The binder covers a surface made mostly of loops and strands on small ribosomal subunit protein bS16 from Syntrophus aciditrophicus. A loop rich in charged residues runs into a largely hydrophobic stretch, and the site extends to the amino terminus and a further loop. The binder is an antibody Fv, with a heavy and a light variable domain.

Target sequence: MAVKIRLARMGAKKKPFYRIVVSDSESPRDGRFLEIVGNYDPGKDPAEVNVKESRLLEWLSKGAKPTLTVSQLLQKKGIKVGA

Starting design: VH: EVQLVQSGAEVKKPGSSVKVSCKASGGSFRGSAISWVRQAPGQGLEWMGVIIPKYDYADYAQKFQGRVTITADESTSTAYMELSSLRSEDTAVYYCARDEPDDYSSYFAYWGQGTLVTVSS VL: NFMLTQPHSVSESPGKTVTISCTRSSGNIGYDYVQWYQQRPGSAPTTVIYRFDERPSGVPDRFSGSIDSSSNSASLTISGLKTEDEADYYCQSLDASTQEEVFGGGTKLTVL

Co-folded model of the target and the binder:
Amino acid sequence: MAVKIRLARMGAKKKPFYRIVVSDSESPRDGRFLEIVGNYDPGKDPAEVNVKESRLLEWLSKGAKPTLTVSQLLQKKGIKVGA
Amino acid sequence: EVQLVQSGAEVKKPGSSVKVSCKASGGSFRGSAISWVRQAPGQGLEWMGVIIPKYDYADYAQKFQGRVTITADESTSTAYMELSSLRSEDTAVYYCARDEPDDYSSYFAYWGQGTLVTVSS
Amino acid sequence: NFMLTQPHSVSESPGKTVTISCTRSSGNIGYDYVQWYQQRPGSAPTTVIYRFDERPSGVPDRFSGSIDSSSNSASLTISGLKTEDEADYYCQSLDASTQEEVFGGGTKLTVL
Repeated sequence: MAVKIRLARMGAKKKPFYRIVVSDSESPRDGRFLEIVGNYDPGKDPAEVNVKESRLLEWLSKGAKPTLTVSQLLQKKGIKVGA
Repeated sequence: EVQLVQSGAEVKKPGSSVKVSCKASGGSFRGSAISWVRQAPGQGLEWMGVIIPKYDYADYAQKFQGRVTITADESTSTAYMELSSLRSEDTAVYYCARDEPDDYSSYFAYWGQGTLVTVSS
Repeated sequence: NFMLTQPHSVSESPGKTVTISCTRSSGNIGYDYVQWYQQRPGSAPTTVIYRFDERPSGVPDRFSGSIDSSSNSASLTISGLKTEDEADYYCQSLDASTQEEVFGGGTKLTVL
């Protein structure tokens, strides 16, 4: 079973805003997810990243795999994903 | 053809519990999200919680946390909602609702017929 | 936490167009998809709009959805009103901070 932590593009078509979500690896980008663990607004200066850290760490401990983009966002926030 | 068939109406006393069933047919049960939504007489819709059986994942509205338990039995394709410590305010029609099977849509695509639970003082 | 506020009732004549509003009290209406459900008396709800403006199969194209960032609201528009459209209508969206689904208070549509 593959559960990943990915960006979900939200809202109207005009300006990207993202939720950081836990989802089935086969779910489409705009499809159903299990839980929202953060958001990412690249339109802000500086870009805004908020993370529900305790929820994220719990999913990581259960083997959820962040995508490359999410991994990079977490690294910039100083959130360690494993040893 | 997706169908959700719920158990029959119940009359309960305050302080007791009720367990409502929701038998699903059509599409994949395991991967669907099944929510419970209630409606008190003459009132609007109120979300109670959700289960996604594939992940053994359940989540509940804060209002019902500690009183509600949502479970699923994959072998019978049946979801259950149990509400404990019943009060007269819990008198309502209880609906189960399911997303579109197999396309991962995120909305209440299919609804059960509703189960009236009456809590008489 | 946010609320979705709808008018309690609206009415309009057959053949005309009605718009039912759904105003989000905080945050941005565009951040989380809005769905619309129809509930006829004595029946379970059915979906008429999902993801702001999409129609499930079988829903007539006279039902449409939209959002407006300036008023922070979503709208359900029903054109060519028919007597069978007489029902309660609910908007719904996700509160990302609580993970809870939020319903509006509902709007009773009367077709005169």

Residues are numbered sequentially along each chain, not by an antibody convention. Every structure and every effect on binding described here comes from computation, not from experiment. Each mutant is built on, and compared with, the best design so far, called the template.

## Mutant 1: heavy Y55H

Heavy Y55H, in CDR-H2, is predicted to be beneficial. The tyrosine lies against target Met1, Val3, Asp24 and Leu34 and forms a hydrogen bond with Asp24. Histidine gives up Met1 but keeps the rest. Elsewhere, heavy Tyr104 gains contact with target Glu26, and heavy Ser106 with target Arg32. A smaller polar ring may do the same local job while letting CDR-H3 settle closer. This mutant becomes the template.

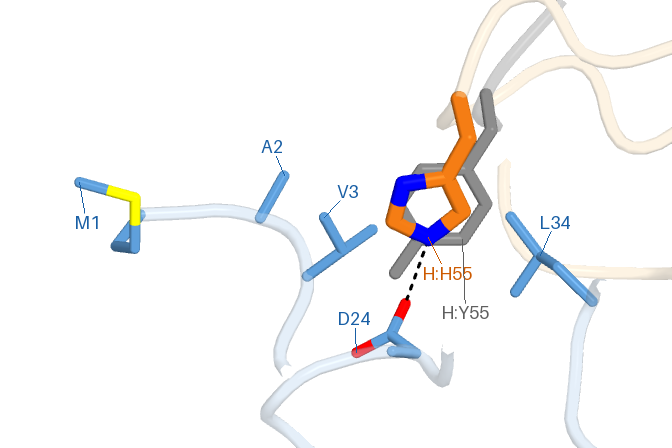
Heavy Y55H, with the old side chain in gray, the new one in orange, and target Met1, Ala2, Val3, Asp24 and Leu34 in blue. In every panel, a dashed line is a polar contact in that particular model; the text counts only contacts that most of the models share.

## Mutant 2: heavy G31K and light Y33I

Heavy G31K in CDR-H1, together with light Y33I in CDR-L1, ranks better. Heavy Gly31 offers only a backbone hydrogen bond to target Arg32. Lysine preserves it and adds a salt bridge to target Glu26. Light Tyr33 has no persistent contact with the target, whereas isoleucine rests against target Met10, a suitable nonpolar partner. Either substitution could account for the gain, and both are carried forward.

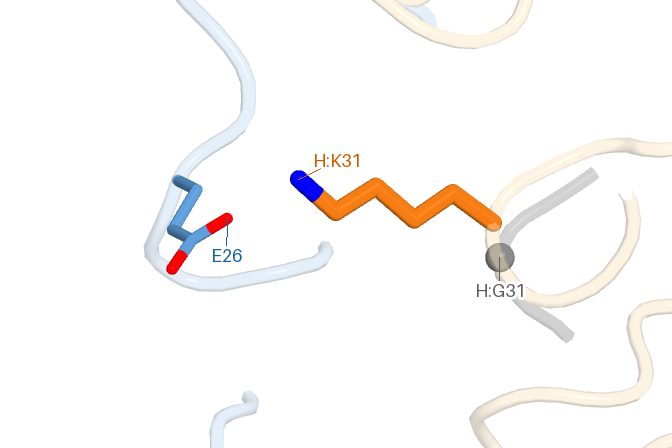
Heavy G31K, shown with target Glu26.

## Mutant 3: heavy Y104F and light A96Q

Combining heavy Y104F in CDR-H3 with light A96Q in CDR-L3 is predicted to be strongly deleterious. In the template, heavy Tyr104 lies along target Asp24, Glu26, Ser27, Pro28 and Arg32, hydrogen-bonds to Glu26 and pairs its backbone with that of Arg32. The backbone of light Ala96 bonds to target Lys52.

The mutant cannot be placed reliably on the target, so its contacts are unknown. Phenylalanine lacks the tyrosine hydroxyl and glutamine needs more room than alanine, but the two effects cannot be separated. Neither substitution is kept.

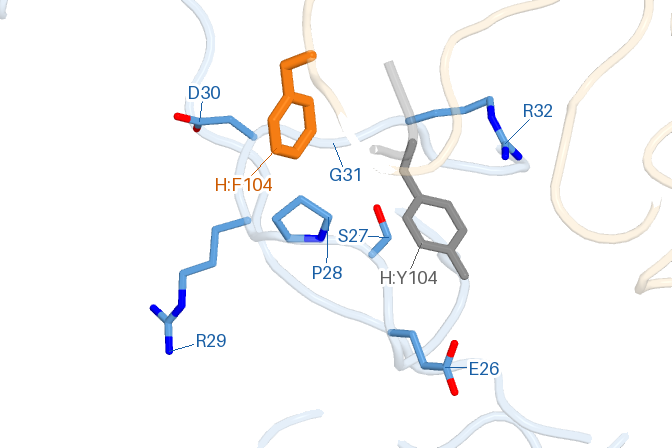
Heavy Y104F laid onto the template's pose, with the target loop from Glu26 to Arg32.

## Mutant 4: heavy S105Y

With heavy S105Y, in CDR-H3, the design ranks worse. Serine only grazes target Arg32, and tyrosine finds no lasting partner. New contacts appear elsewhere: heavy Lys54 with target Met1, heavy Tyr104 with target Asp30, and heavy Tyr107 with target Arg32. However, light Arg51 loses its salt bridge to target Asp30. The ring seems to disturb its neighbours while contributing nothing itself, and the template keeps serine.

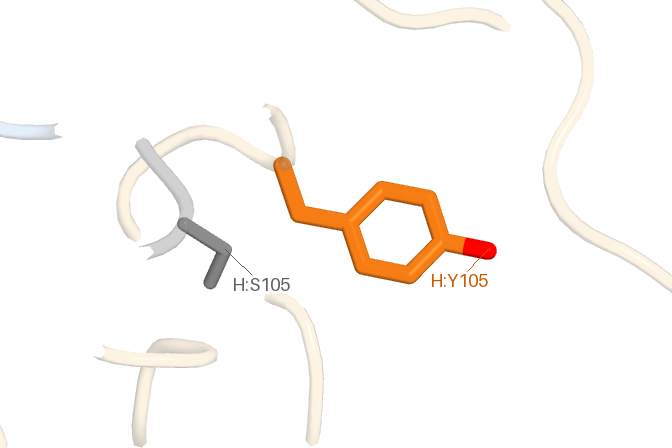
Heavy S105Y, with no target residue near enough to be drawn.

## Mutant 5: light D32Y

Light D32Y, in CDR-L1, ranks far worse. The aspartate forms a salt bridge with target Arg19, which an uncharged tyrosine cannot reproduce. Loss of that charge pair is a likely cause, although the modelled complex is too uncertain to show where the ring goes. The template is unchanged.

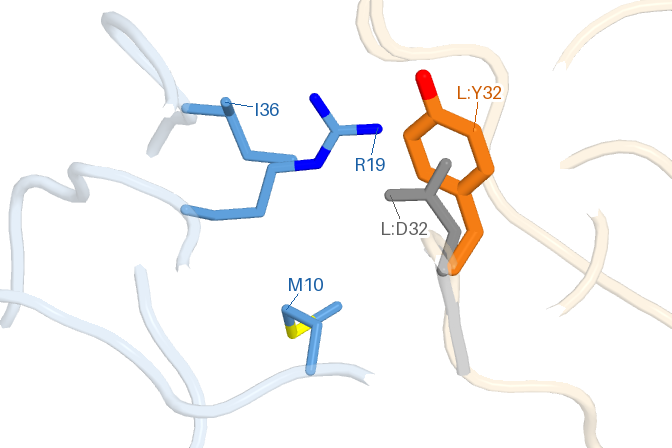
Light D32Y laid onto the template's pose, with target Met10, Arg19 and Ile36.

## Mutant 6: light D32W

Light D32W is predicted to be strongly deleterious as well. The carboxylate that pairs with target Arg19 is again removed, and again no trustworthy arrangement emerges. Aromatic rings can stack against arginine, yet neither ring replaces aspartate here. Since both substitutions remove charge and add bulk, crowding may also play a part. Aspartate stays.

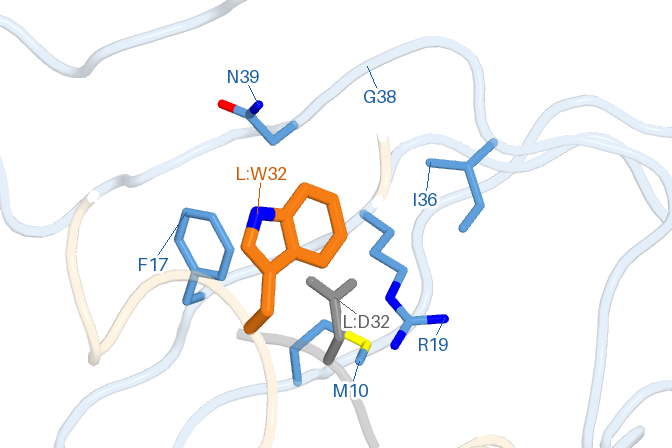
Light D32W among target Met10, Phe17, Arg19, Ile36, Gly38 and Asn39.

## Mutant 7: heavy H55N

Heavy H55N ranks far worse than the template. Histidine fits against target Val3, Asp24 and Leu34 and hydrogen-bonds to Asp24, while asparagine holds no stable contact. An amide can mimic some of the hydrogen bonding of histidine, but it has less reach and less surface. Both tyrosine and histidine engage this patch, which suggests that it suits a ring bearing a hydrogen-bond donor. Histidine is retained.

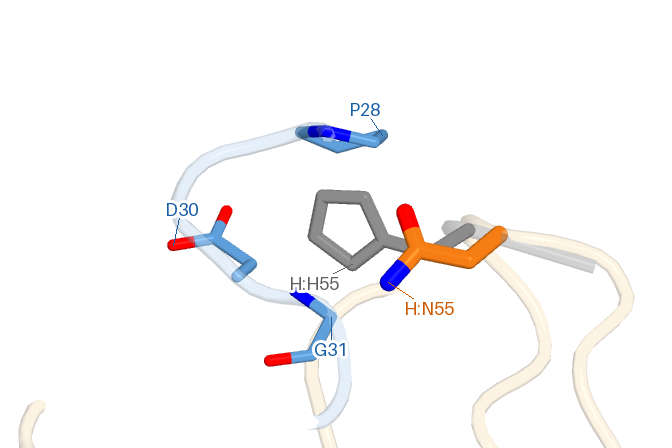
Heavy H55N, with the template laid onto the mutant's pose, beside target Pro28, Asp30 and Gly31.

## Mutant 8: heavy S106L

Heavy S106L, in CDR-H3, is predicted to be beneficial. In the current template, the serine makes only glancing contact with target Arg32. Leucine extends across target Gly31, Arg32 and Phe33, and heavy Lys54 also picks up target Met1. The longer side chain probably fills space that serine leaves open, against the loop backbone and the nonpolar parts of its side chains. This mutant is the new template.

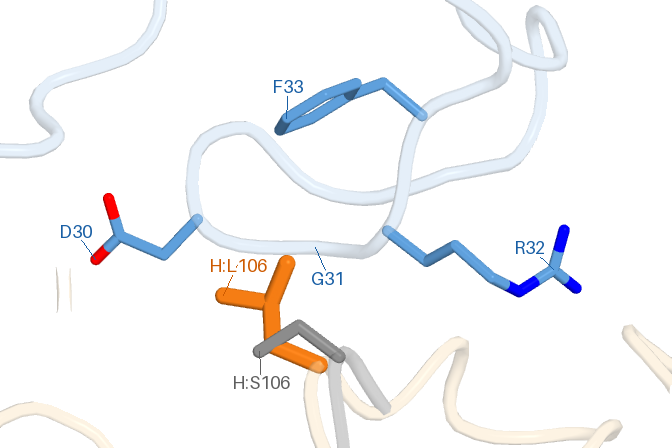
Heavy S106L beside target Asp30, Gly31, Arg32 and Phe33.

## Mutant 9: heavy L106Q

Heavy L106Q is predicted to be neutral. Glutamine still covers target Gly31 and Arg32, and it trades the contact with target Phe33 for a hydrogen bond to the backbone of target Asp30. A polar and a nonpolar residue thus serve about equally, so the advantage over serine appears to lie in reach more than in hydrophobicity. With no gain, leucine remains.

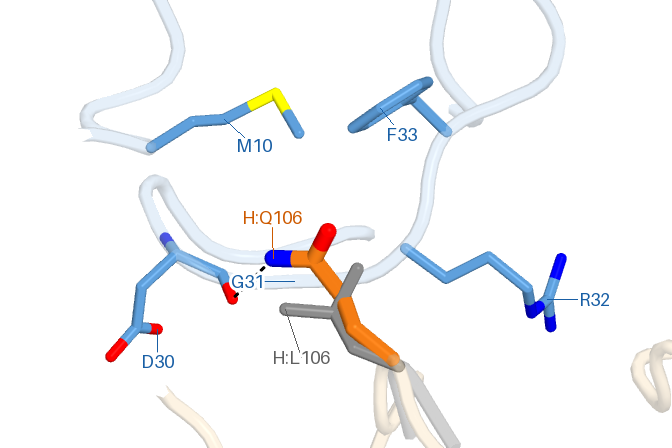
Heavy L106Q with target Met10, Asp30, Gly31, Arg32 and Phe33.

## Mutant 10: heavy R30K and S32R

The CDR-H1 pair of heavy R30K and S32R ranks worse. Heavy Arg30 brushes target Met1, and lysine loses even that. Heavy Ser32 lightly touches target Arg32, while its arginine replacement only skims target Arg29 and Asp30.

The larger changes are indirect. Heavy Ile52 and light Glu101 gain contact with target Arg32, the latter through a salt bridge, but heavy Lys31 loses its backbone bond to that residue. Heavy His55 exchanges target Val3 for Met1, and heavy Tyr57 leaves target Trp59. Peripheral substitutions can apparently shift the seating of the interface. The pair is not carried forward.

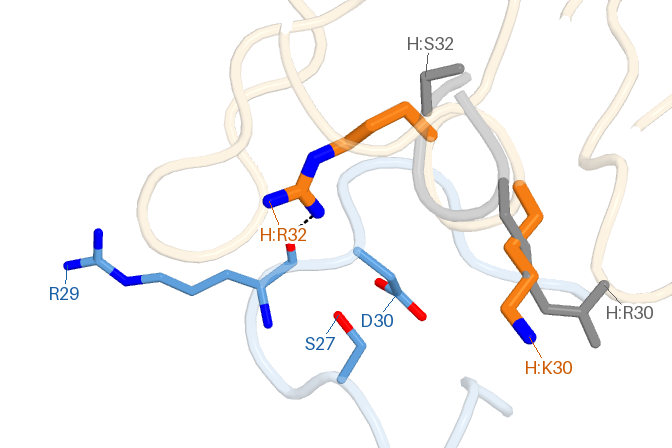
Heavy S32R and R30K, with the template laid onto the mutant's pose, near target Ser27, Arg29 and Asp30.

## Mutant 11: light A96S and Q99Y

Light A96S with light Q99Y, both in CDR-L3, ranks far worse. In this template, light Ala96 sits against target Arg19 and Ile36, and its backbone bonds to target Lys52. Serine keeps only the bond. Light Gln99 contacts target Ile36 and hydrogen-bonds to its backbone. Tyrosine does the same, adding contact with target Glu35 and a hydrogen bond to target Lys52.

Losing the snug fit of the alanine may matter, but the contacts do not explain so large a drop. Neither substitution is adopted.

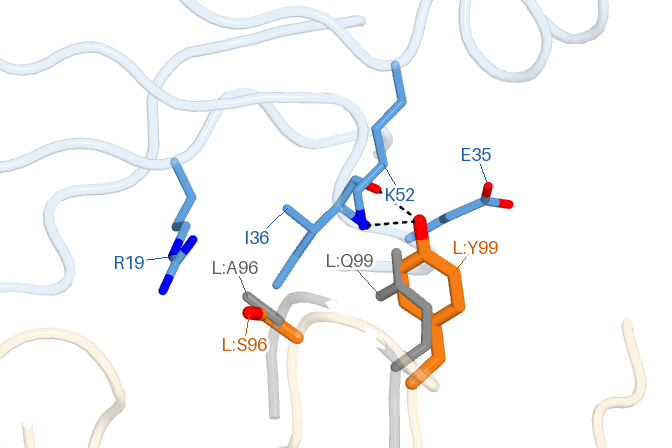
Light Q99Y and A96S with target Arg19, Glu35, Ile36 and Lys52.

## Mutant 12: light Q99F

On its own, light Q99F is predicted to be deleterious. Phenylalanine spreads over target Phe33, Leu34, Glu35 and Ile36, but the hydrogen bond to the Ile36 backbone disappears, and light Ala96 loses touch with that same residue. The wider footprint may not repay these losses. The bond alone is no guarantee, since the preceding tyrosine mutant retains it. Glutamine stays in the template.

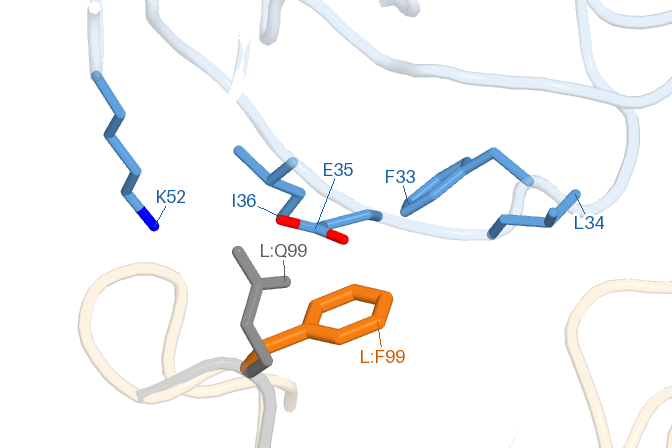
Light Q99F alongside target Phe33, Leu34, Glu35, Ile36 and Lys52.

## Mutant 13: heavy S105L and light Y31W

The mutant carrying heavy S105L and, in CDR-L1, light Y31W ranks worse. Leucine meets target Asp30, where serine only grazes target Arg32. Tryptophan, like tyrosine, leans on target Phe17.

Light Gly30 gains a backbone hydrogen bond with target Gly11, but heavy Tyr104 loses target Asp24 and Glu26, including its hydrogen bond to the latter. Light Arg24 also comes close to target Arg19, a potentially repulsive pairing. These side effects could explain the result, though neither substitution can be singled out. The template stands.

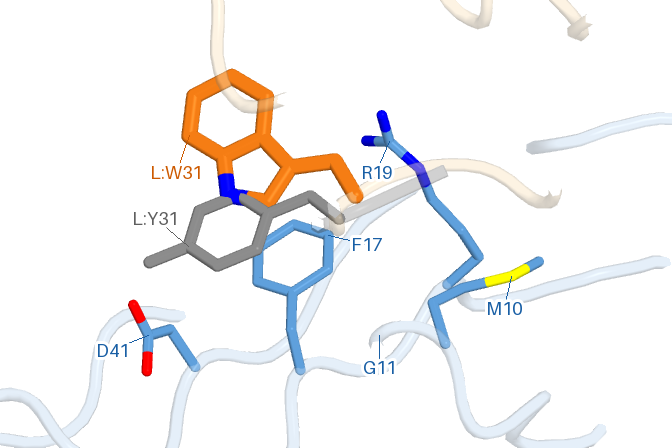
Light Y31W with target Met10, Gly11, Phe17, Arg19 and Asp41.

## Mutant 14: heavy K31R and Y57K

Heavy K31R plus heavy Y57K, in CDR-H1 and CDR-H2 respectively, is predicted to be deleterious. Heavy Lys31 has a salt bridge to target Glu26 and a backbone bond to target Arg32, whereas arginine, despite its equal charge, scarcely reaches Glu26. Lysine in place of heavy Tyr57 still touches target Leu34 and bonds to its backbone, but loses target Trp59.

Around them, heavy Ile52 moves from target Leu34 to Arg32, and heavy His55 from target Val3 to Met1. Light Glu101 replaces heavy Asp99 as the salt-bridge partner of target Arg32. The resemblance to mutant 10 suggests a similar, less favourable seating. Both substitutions are set aside.

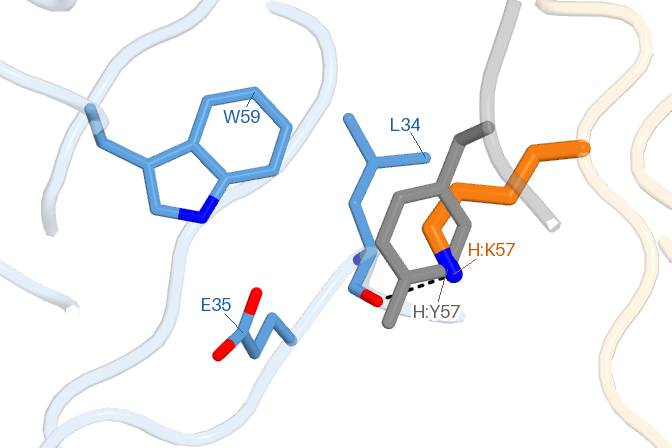
Heavy Y57K near target Leu34, Glu35 and Trp59.

## Mutant 15: light Y31N

Light Y31N ranks about level with the template. Asparagine maintains the contact that tyrosine makes with target Phe17, so a large aromatic side chain seems unnecessary at this position. The template keeps tyrosine.

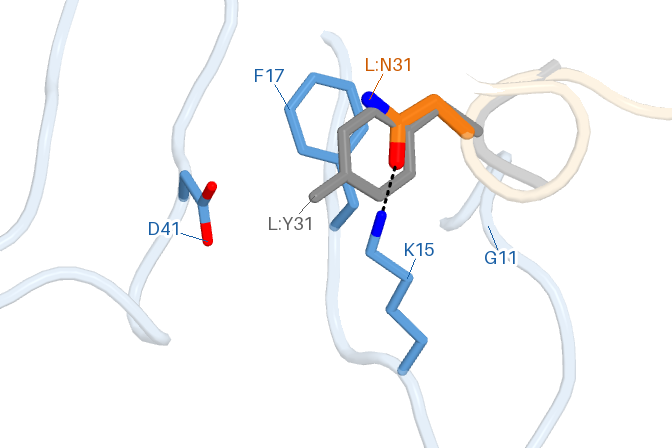
Light Y31N with target Gly11, Lys15, Phe17 and Asp41.

## The best design and what the target favours

Mutant 8 is the best design overall. It carries heavy G31K, Y55H and S106L with light Y33I, ranks far better than the starting design, and has a confidently predicted interface.

Final design: VH: EVQLVQSGAEVKKPGSSVKVSCKASGGSFRKSAISWVRQAPGQGLEWMGVIIPKHDYADYAQKFQGRVTITADESTSTAYMELSSLRSEDTAVYYCARDEPDDYSLYFAYWGQGTLVTVSS VL: NFMLTQPHSVSESPGKTVTISCTRSSGNIGYDIVQWYQQRPGSAPTTVIYRFDERPSGVPDRFSGSIDSSSNSASLTISGLKTEDEADYYCQSLDASTQEEVFGGGTKLTVL

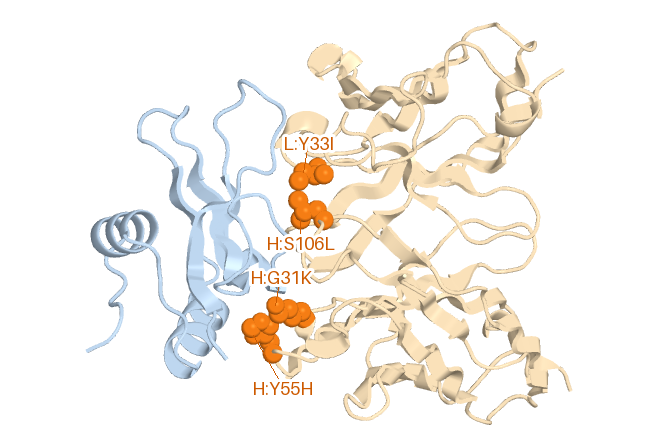
The whole final complex, with the target in pale blue, the binder in pale orange and the side chains that differ from the start as orange spheres.

The predictions favour a binder that surrounds the target segment from Asp24 to Ile36 and matches its charges. Heavy Lys31, Lys54 and Asp99 pair with target Glu26, Asp24 and Arg32 respectively, while heavy Tyr104 lies along the loop and heavy Tyr57 spans target Leu34 and Trp59. Single substitutions give the clearest guidance: a polar ring at heavy 55, preferably histidine, and a side chain with the reach of leucine or glutamine at heavy 106.

On the light chain, the predictions favour aspartate at 32, opposite target Arg19, and glutamine at 99, against target Ile36. Light Ile33 and Ala96 supply nonpolar contacts, although those positions, like heavy 31 and 104, are varied only in combination. Light 31 accepts either tyrosine or asparagine.

The predictions disfavour aromatic residues at light 32 and 99, bulk at heavy 105 and asparagine at heavy 55. More generally, they favour added contacts that leave the existing salt bridges and hydrogen bonds in place.